Researcher: The target is a nuclear transport factor 2 family protein from Alphaproteobacteria: MDKIHLAQFAEATAHNDPDTAFKHVSEHIVLHSPIFDDAFIGKAEVRRVIQAVKSIVDATARTGIAEGDDRVVVFNTITLGGVSAETAELIQVDADGLIDRITVMWRPLRALLEGQGRLAGLLGRDR

The starting nanobody, numbered sequentially along its chain, is: QVQLQESGGGLVQPGGSLRLSCAASGTTINNFIMGWYRQAPGKERELVASIFSSGSTGYAESVEGRFTISRDNVKNTLYLQMNSLKPEDTAMYYCRDFFNGSWGQGTQVTVSS

Modelled complex:
């Protein structure tokens, strides 16, 4: 089982290097937001979403990682607008090992509300 | 204070083998993701091998089948076994802790006849 793309994606996104990160992403990637109902689809759109979220986050600390056969979950704490959140990012790969699905989860509710307030205009989404 | 110390590089002929070592302190090599990068003069660093806390591995296409990443959790040491070395493998090799972002000083591998 080869996980080079997972490792490269995780490293590049942690250091805000989207050019490197997105070399390891499928053109058919889907991102499920913790805030907005409808998925974000496609490499360019998912890149835009990830960059928008990073633009509103003041601090990030990675707190752990869990691994499955074709996936990882990366755990962080983040701070935005004076609010702290715990996050989990489920990152899954296709048969070629390229990232093809990201599901993002946050807690607590206050952090989701702060994120929604900051991101809705940036992403053109109401809910 | 995370510290990483690479060793085991050297001059070797094409087709030869080397084993690189990376001794870690201030972190454990099995907590998250560890890897080996290399950088040839005038080129960007590239990831050649990675190992997850589970033991799952990943390799760059250019080294797959020739290089093997491994670790010894008791010695807190990461290894890169490099077989069938080619001149294109000539580079400074670095060990990296992906979570803490630490780099070692590197160990030079030179493949030349």
């Amino acid at each position: 089982m080869d996980k080079i793309h997972l490792a490269q994606f995780a490293e590049a996104t942690a250091h805000n290097d989207p050019d490197t990160a997105f070399k390891h992403v499928s053109e058919h990637i889907v991102l499920h937001s913790p805030i907005f109902d409808d998925a974000f689809i496609g490499k360019a759109e998912v890149r835009r979403v990830i960059q928008a979220v990073k633009s509103i986050v003041d601090a990030t600390a990675r707190t752990g990682i869990a691994e499955g056969d074709d996936r990882v979950v990366v755990f962080n704490t983040i701070t935005l607008g004076g609010v702290s959140a715990e996050t989990a990012e489920l990152i899954q790969v296709d048969a070629d090992g390229l990232i093809d699905r990201i599901t993002v989860m946050w807690r607590p509710l206050r952090a989701l509300l702060e994120g929604q307030g900051r991101l809705a205009g940036l992403l053109g989404r109401d809910r | 204070q995370v510290q990483l110390q690479e060793s085991g590089g050297g001059l070797v002929q094409p087709g030869g083998s080397l084993r690189l070592s990376c001794a870690a302190s201030g972190t454990t090599i099995n907590n998250f993701i560890m890897g080996w990068y290399r950088q040839a003069p005038g080129k960007e660093r590239e990831l050649v091998a990675s190992i997850f806390s589970s033991g799952s591995t990943g390799y760059a296409e250019s080294v797959e089948g020739r290089f093997t990443i491994s670790r010894d959790n008791v010695k807190n040491t990461l290894y890169l076994q490099m077989n069938s070395l080619k001149p294109e493998d000539t580079a400074m090799y670095y060990c990296r802790d992906f979570f803490n972002g630490s780099w070692g000083q590197g160990t030079q591998v030179t493949v030349s006849s």

Modeller: All structures and changes in binding discussed here are computed predictions, unconfirmed by measurement.

Researcher: True or false: changing the binder's phenylalanine 52 to leucine and serine 53 to asparagine, both in CDR2, would cost it binding.

Modeller: True, predicted binding falls sharply, so the starting design remains the parent sequence. Its Phe52 lies against the target's Lys3, Leu6, Ala7, Glu67 and Val72, while Ser53 only grazes Glu67. The candidate has no reliable pose. Leucine may cover that patch less well than a broad ring, but the two substitutions cannot be separated.

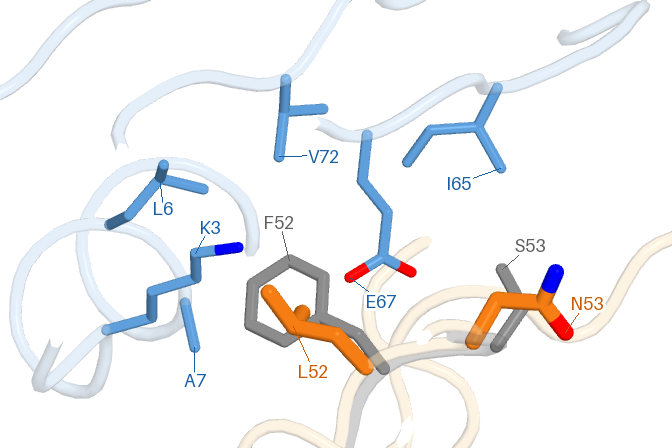
Phenylalanine 52 to leucine and serine 53 to asparagine, with old side chains gray, new ones orange, and target residues including Leu6, Ala7 and Glu67 blue. Each close-up shows one of several predicted models, with close polar atoms joined by dashes; the description keeps to bonds found in a majority of the models.

Researcher: Would serine 56 to arginine with glycine 58 to serine, also in CDR2, make a stronger or a weaker candidate?

Modeller: Much weaker, the prediction suggests. Binder Ser56 rests against target Lys3 and hydrogen-bonds to Glu67, and binder Gly58 skims target Asp2, Lys3 and Ile4. No dependable pose emerges, so it is only an inference that larger side chains crowd this area.

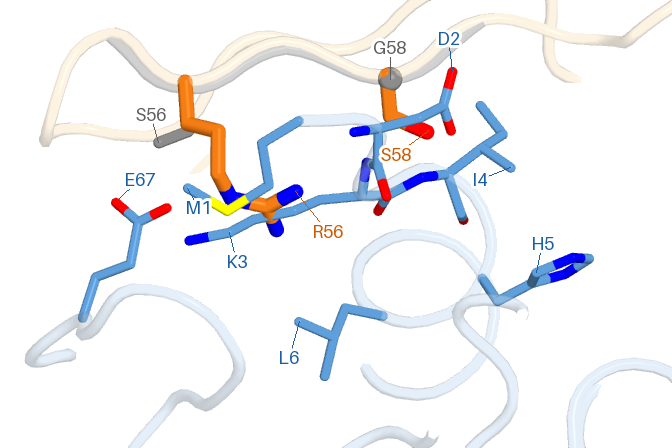
Serine 56 to arginine and glycine 58 to serine, laid onto the earlier pose near target Asp2, Lys3, Ile4 and Glu67.

Researcher: Does binding rise after phenylalanine 32 to threonine, in CDR1?

Modeller: No, it is predicted to fall. The ring covers Gly64 and Ile65 on a target strand, whereas threonine only brushes Arg62 and Ile65. Some contacts form elsewhere, but binder Thr57 and Tyr59 lose their backbone hydrogen bonds to target Lys3 and Asp2. Threonine is probably too small to replace the ring's packing.

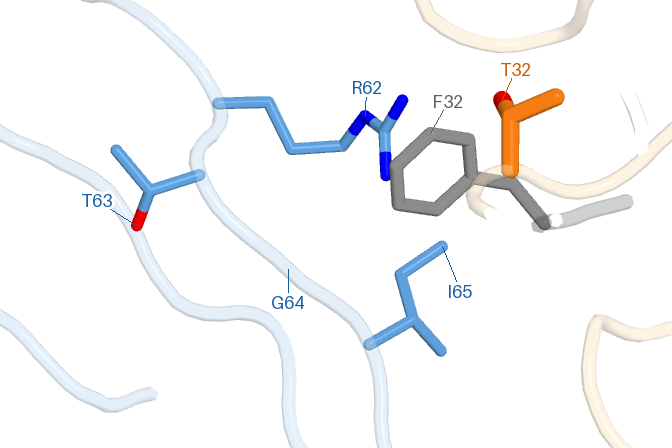
Phenylalanine 32 to threonine, beside target Arg62, Thr63, Gly64 and Ile65.

Researcher: True or false: serine 50 to alanine in CDR2, with phenylalanine 99 to glutamate in CDR3, would cost some binding.

Modeller: False; the candidate gains predicted binding and becomes the parent sequence. Binder position 50 makes little contact either way. Position 99 shifts from target Arg62 and Thr63 to Gly64 and Ile65, which binder Phe32 releases. In the framework, Tyr37 gains a hydrogen bond to target Glu11, and Leu47 adds contacts with target Ala7 and Gln8. The binder may sit better against that helix, though neither substitution can take the credit alone.

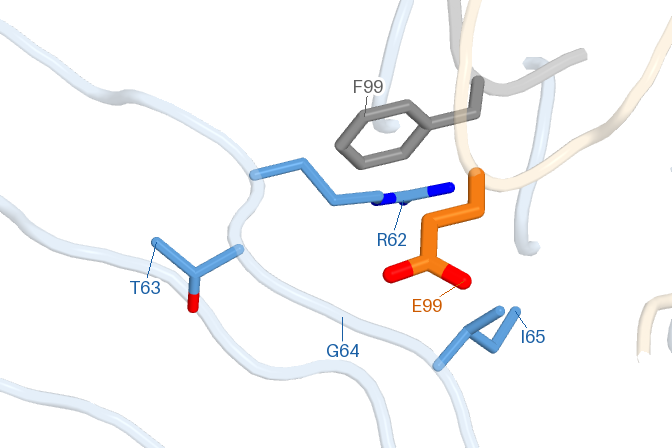
Phenylalanine 99 to glutamate, with target Arg62, Thr63, Gly64 and Ile65.

Researcher: Would phenylalanine 52 to leucine, paired with phenylalanine 98 to tryptophan in CDR3, bind more strongly or more weakly?

Modeller: Far more weakly, as modelled. Leucine keeps target Lys3 and Glu67 but loses Leu6 and Ala7. Tryptophan reaches target Ala10, Glu11, Ala14 and Arg62 and hydrogen-bonds to the Ala10 backbone, yet gives up the old ring's contact with Ala7. Binder Leu47 also leaves that alanine, so uncovering this nonpolar spot may outweigh the new contacts.

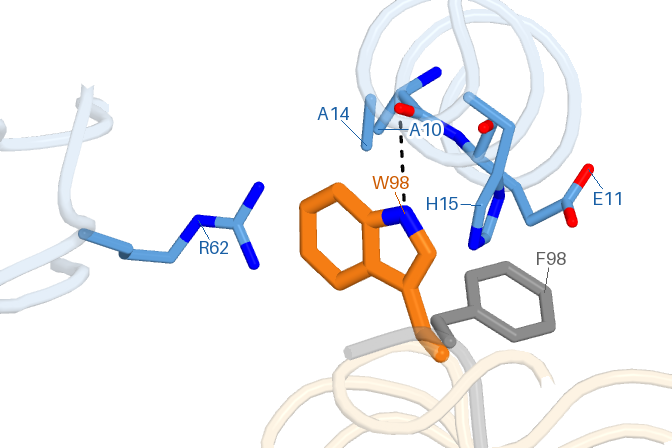
Phenylalanine 98 to tryptophan near target Ala10, Glu11, Ala14 and Arg62, with the old binder laid onto the new pose.

Researcher: Determine whether binding rises after tyrosine 59 to lysine in CDR2 and phenylalanine 98 to asparagine.

Modeller: No, computed binding falls. Binder Lys59 keeps the backbone hydrogen bond to target Asp2. Binder Asn98 hydrogen-bonds to target Glu11 and Arg62 but lacks the ring's packing against Ala7. Elsewhere, binder Phe32 regains the target strand, while Ser53 loses its bonds to target Glu67. Polar contacts may be a poor exchange for the ring, although the lysine could also contribute.

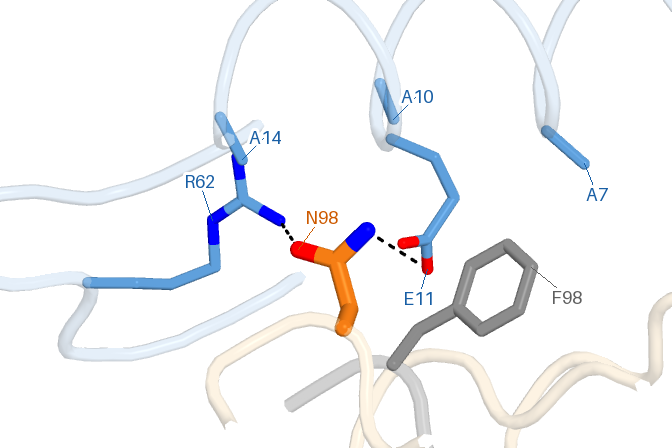
Phenylalanine 98 to asparagine, among target Ala7, Glu11 and Arg62.

Researcher: True or false: glycine 58 to arginine would cost the binder some of its binding.

Modeller: True, a large loss is predicted, with no trustworthy pose. Glycine passes close to target Asp2, Lys3 and Ile4, and there may simply be no room for a long side chain.

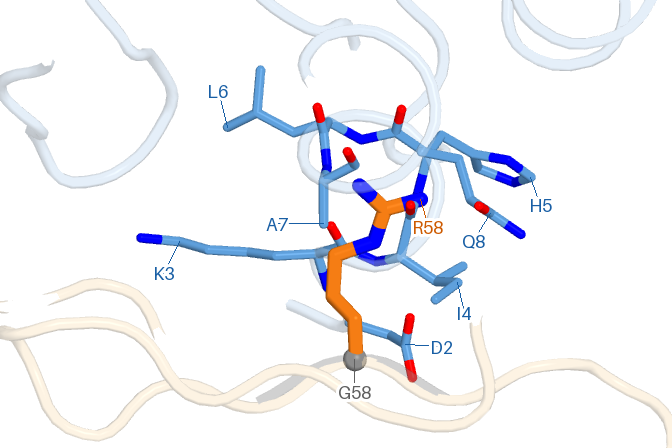
Glycine 58 to arginine, laid onto the earlier pose beside target Asp2, Lys3 and Ile4.

Researcher: Would asparagine 31 to threonine in CDR1, with arginine 96 to asparagine in CDR3, be a stronger or a weaker candidate?

Modeller: Stronger, by prediction, and both substitutions join the parent sequence. Binder position 31 has no lasting target contact before or after, and position 96 gives up its hydrogen bond to target His15, so their own contacts do not explain the gain. It may be indirect: binder Phe32 now meets target Ile65 and Val72, and binder Ile33 moves from Ile65 to Ala7, which binder Leu47 leaves.

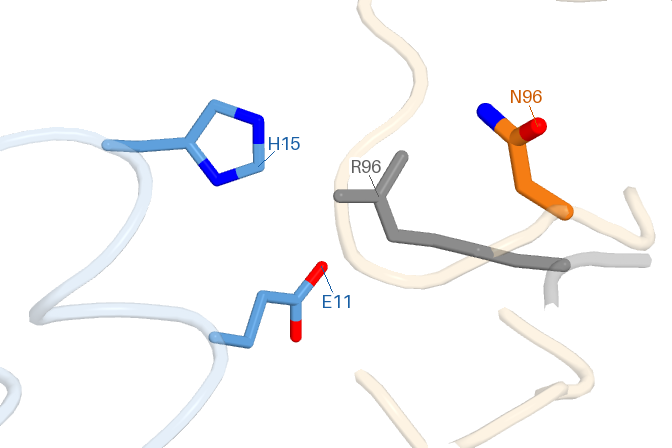
Arginine 96 to asparagine, with target Glu11 and His15.

Researcher: Does binding rise after serine 56 to threonine?

Modeller: No, it drops steeply in the prediction. Threonine still touches target Lys3 but loses serine's hydrogen bond to it, and binder Phe32 slips off target Val72. The extra methyl group may keep the hydroxyl from lining up in a tight space.

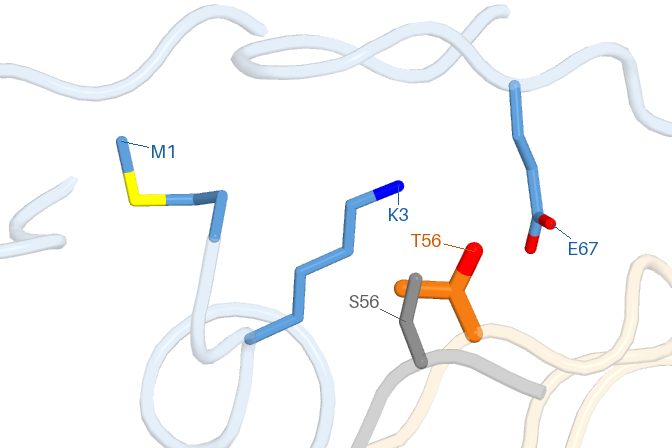
Serine 56 to threonine, near target Met1, Lys3 and Glu67.

Researcher: True or false: glycine 58 to aspartate would weaken binding.

Modeller: True, modelled binding is much weaker, and the pose is uncertain. Repulsion from target Asp2 is possible, but neutral, positive and negative replacements have all appeared in much poorer candidates. A need for glycine's small size or backbone freedom fits them better than charge does.

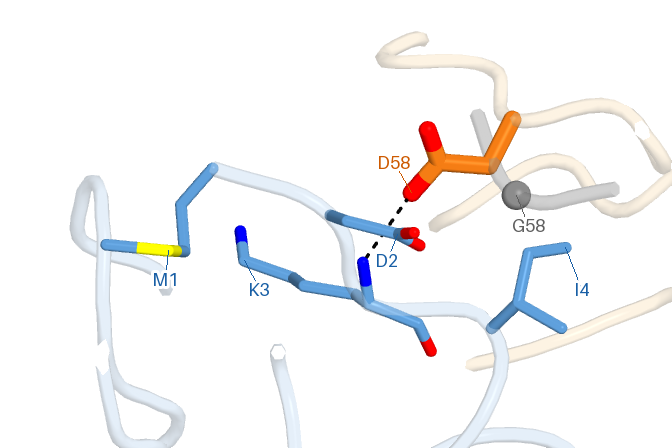
Glycine 58 to aspartate, beside target Asp2, Lys3 and Ile4.

Researcher: Would phenylalanine 32 to methionine give a stronger or a weaker binder?

Modeller: A far weaker one is expected. Methionine keeps target Ile65 but misses Val72. Binder Ile33 also loses target Ala7, and binder Tyr37 its hydrogen bond to Glu11. Being hydrophobic seems insufficient here; the ring's flat, rigid shape may matter too.

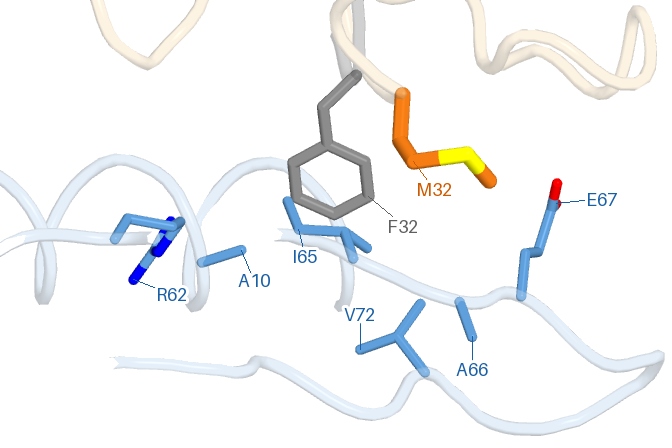
Phenylalanine 32 to methionine, with target Arg62, Ile65 and Val72.

Researcher: Determine whether binding rises after phenylalanine 52 to isoleucine.

Modeller: No, predicted binding falls a long way. The ring spans target Lys3, Leu6, Ala7 and Glu67, bridging helix and strand, while the isoleucine candidate cannot be placed reliably. This substitution stands alone, and it suggests, as the leucine candidates do, that a smaller branched side chain cannot fill the site.

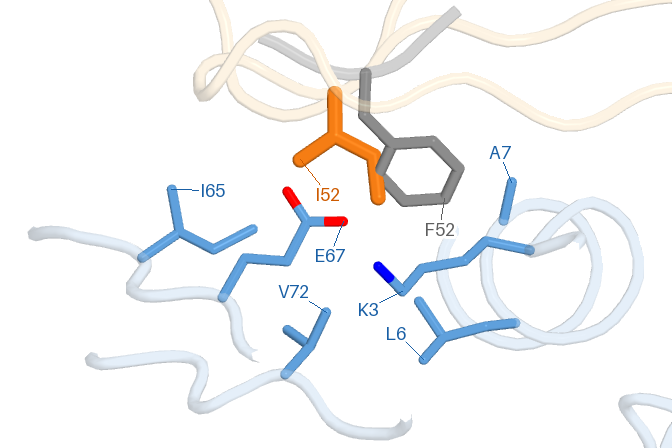
Phenylalanine 52 to isoleucine, among target Lys3, Leu6, Ala7 and Glu67.

Researcher: True or false: phenylalanine 32 to glycine with phenylalanine 98 to histidine would cost binding.

Modeller: True, and the computed loss is large. Histidine preserves the packing against target Ala10 and Glu11 and adds a hydrogen bond to Arg62. Glycine, however, abandons target Ile65 and Val72, and binder Tyr37 loses its bond to Glu11. The missing ring at 32 is a plausible cause, though histidine may share the blame.

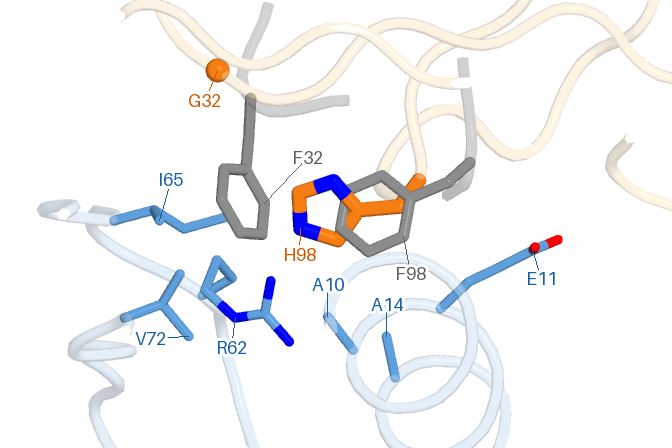
Phenylalanine 98 to histidine and phenylalanine 32 to glycine, with target Ala10, Glu11, Arg62, Ile65 and Val72.

Researcher: Would phenylalanine 32 to glutamate with phenylalanine 52 to methionine be stronger or weaker?

Modeller: Much weaker, according to the prediction, and there is no convincing pose to inspect. Both rings cover largely nonpolar target surface, Ile65 and Val72 for the first and Leu6 and Ala7 for the second. A charge and a flexible chain probably replace them poorly.

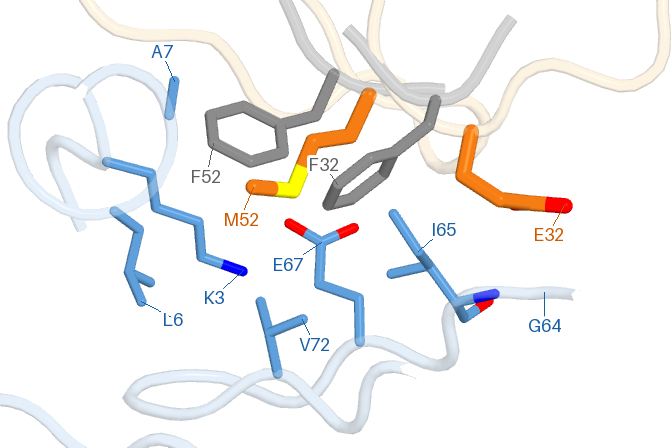
Phenylalanine 52 to methionine and phenylalanine 32 to glutamate, near target Leu6, Ala7, Ile65 and Val72.

Researcher: Does binding rise after serine 56 to lysine and phenylalanine 98 to leucine?

Modeller: No, it is predicted to fall heavily, leaving the pose unresolved. In the parent sequence, Ser56 hydrogen-bonds to target Lys3, and Phe98 lies against target Ala10 and Glu11. Lysine would bring bulk and like charge toward Lys3, while leucine offers the helix less surface. Either could be responsible.

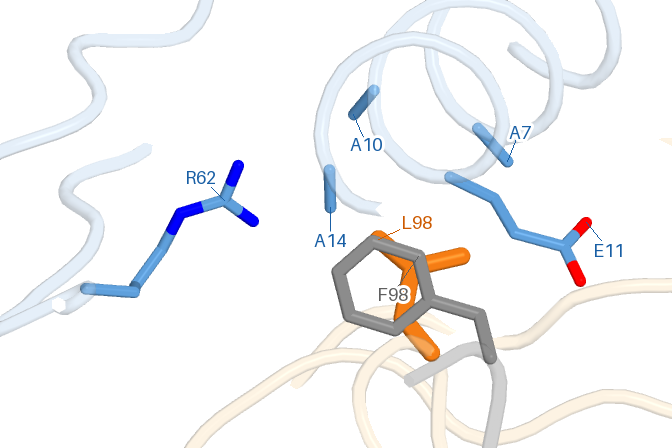
Phenylalanine 98 to leucine, beside target Ala7, Ala10 and Glu11.

Researcher: True or false: serine 54 to glycine, in CDR2, would cost some binding.

Modeller: False; predicted binding improves, and the substitution is kept. Serine's hydrogen bond to target Glu67 gives way to one from the glycine backbone, and binder Ser56 adds a backbone bond to the same glutamate. Glycine may let the loop wrap the carboxylate more closely. Meanwhile, binder Phe32 trades target Val72 for Arg62, and binder Phe98 trades Ala10 for Ala7.

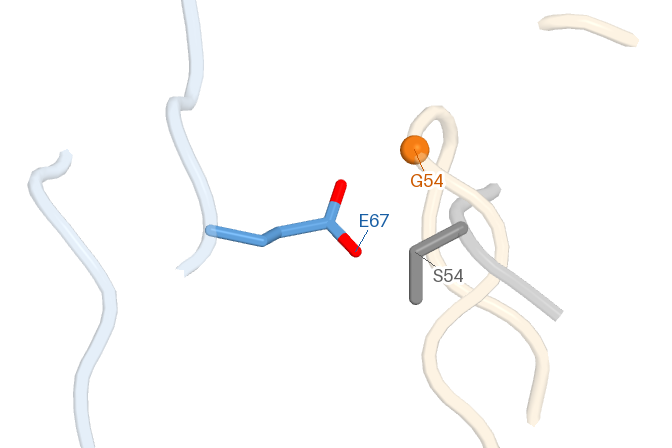
Serine 54 to glycine, with target Glu67.

Researcher: Which design is best overall?

Modeller: The one carrying asparagine 31 to threonine, serine 50 to alanine, serine 54 to glycine, arginine 96 to asparagine and phenylalanine 99 to glutamate. It is predicted to bind far better than the start, with a confidently modelled interface: QVQLQESGGGLVQPGGSLRLSCAASGTTINTFIMGWYRQAPGKERELVAAIFSGGSTGYAESVEGRFTISRDNVKNTLYLQMNSLKPEDTAMYYCNDFENGSWGQGTQVTVSS

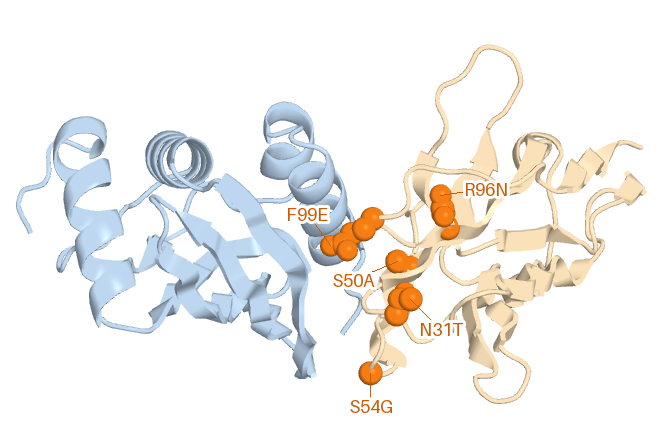
The whole final complex, with the target pale blue, the binder pale orange and side chains that differ from the start as orange spheres.

Researcher: What does this target want from a binder?

Modeller: The predictions favor phenylalanine at binder position 52, against target Lys3, Leu6, Ala7, Ile65 and Glu67, and at 32, along the target strand from Arg62 to Ile65. They also favor it at 98, against target Ala7 and Glu11, though that evidence comes only from paired substitutions.

In CDR2 they favor small residues: Gly54 and Ser56 bonding to target Glu67, and Gly58 lying between Thr57 and Tyr59, which make backbone hydrogen bonds to target Lys3 and Asp2. Binder Tyr37 adds a hydrogen bond to target Glu11, and binder Glu99 a salt bridge to target Arg62, although their separate contributions are unknown. The changes to avoid, on these predictions, are replacing the rings at 32 and 52, even with nonaromatic hydrophobic side chains, and adding bulk at 56 or 58.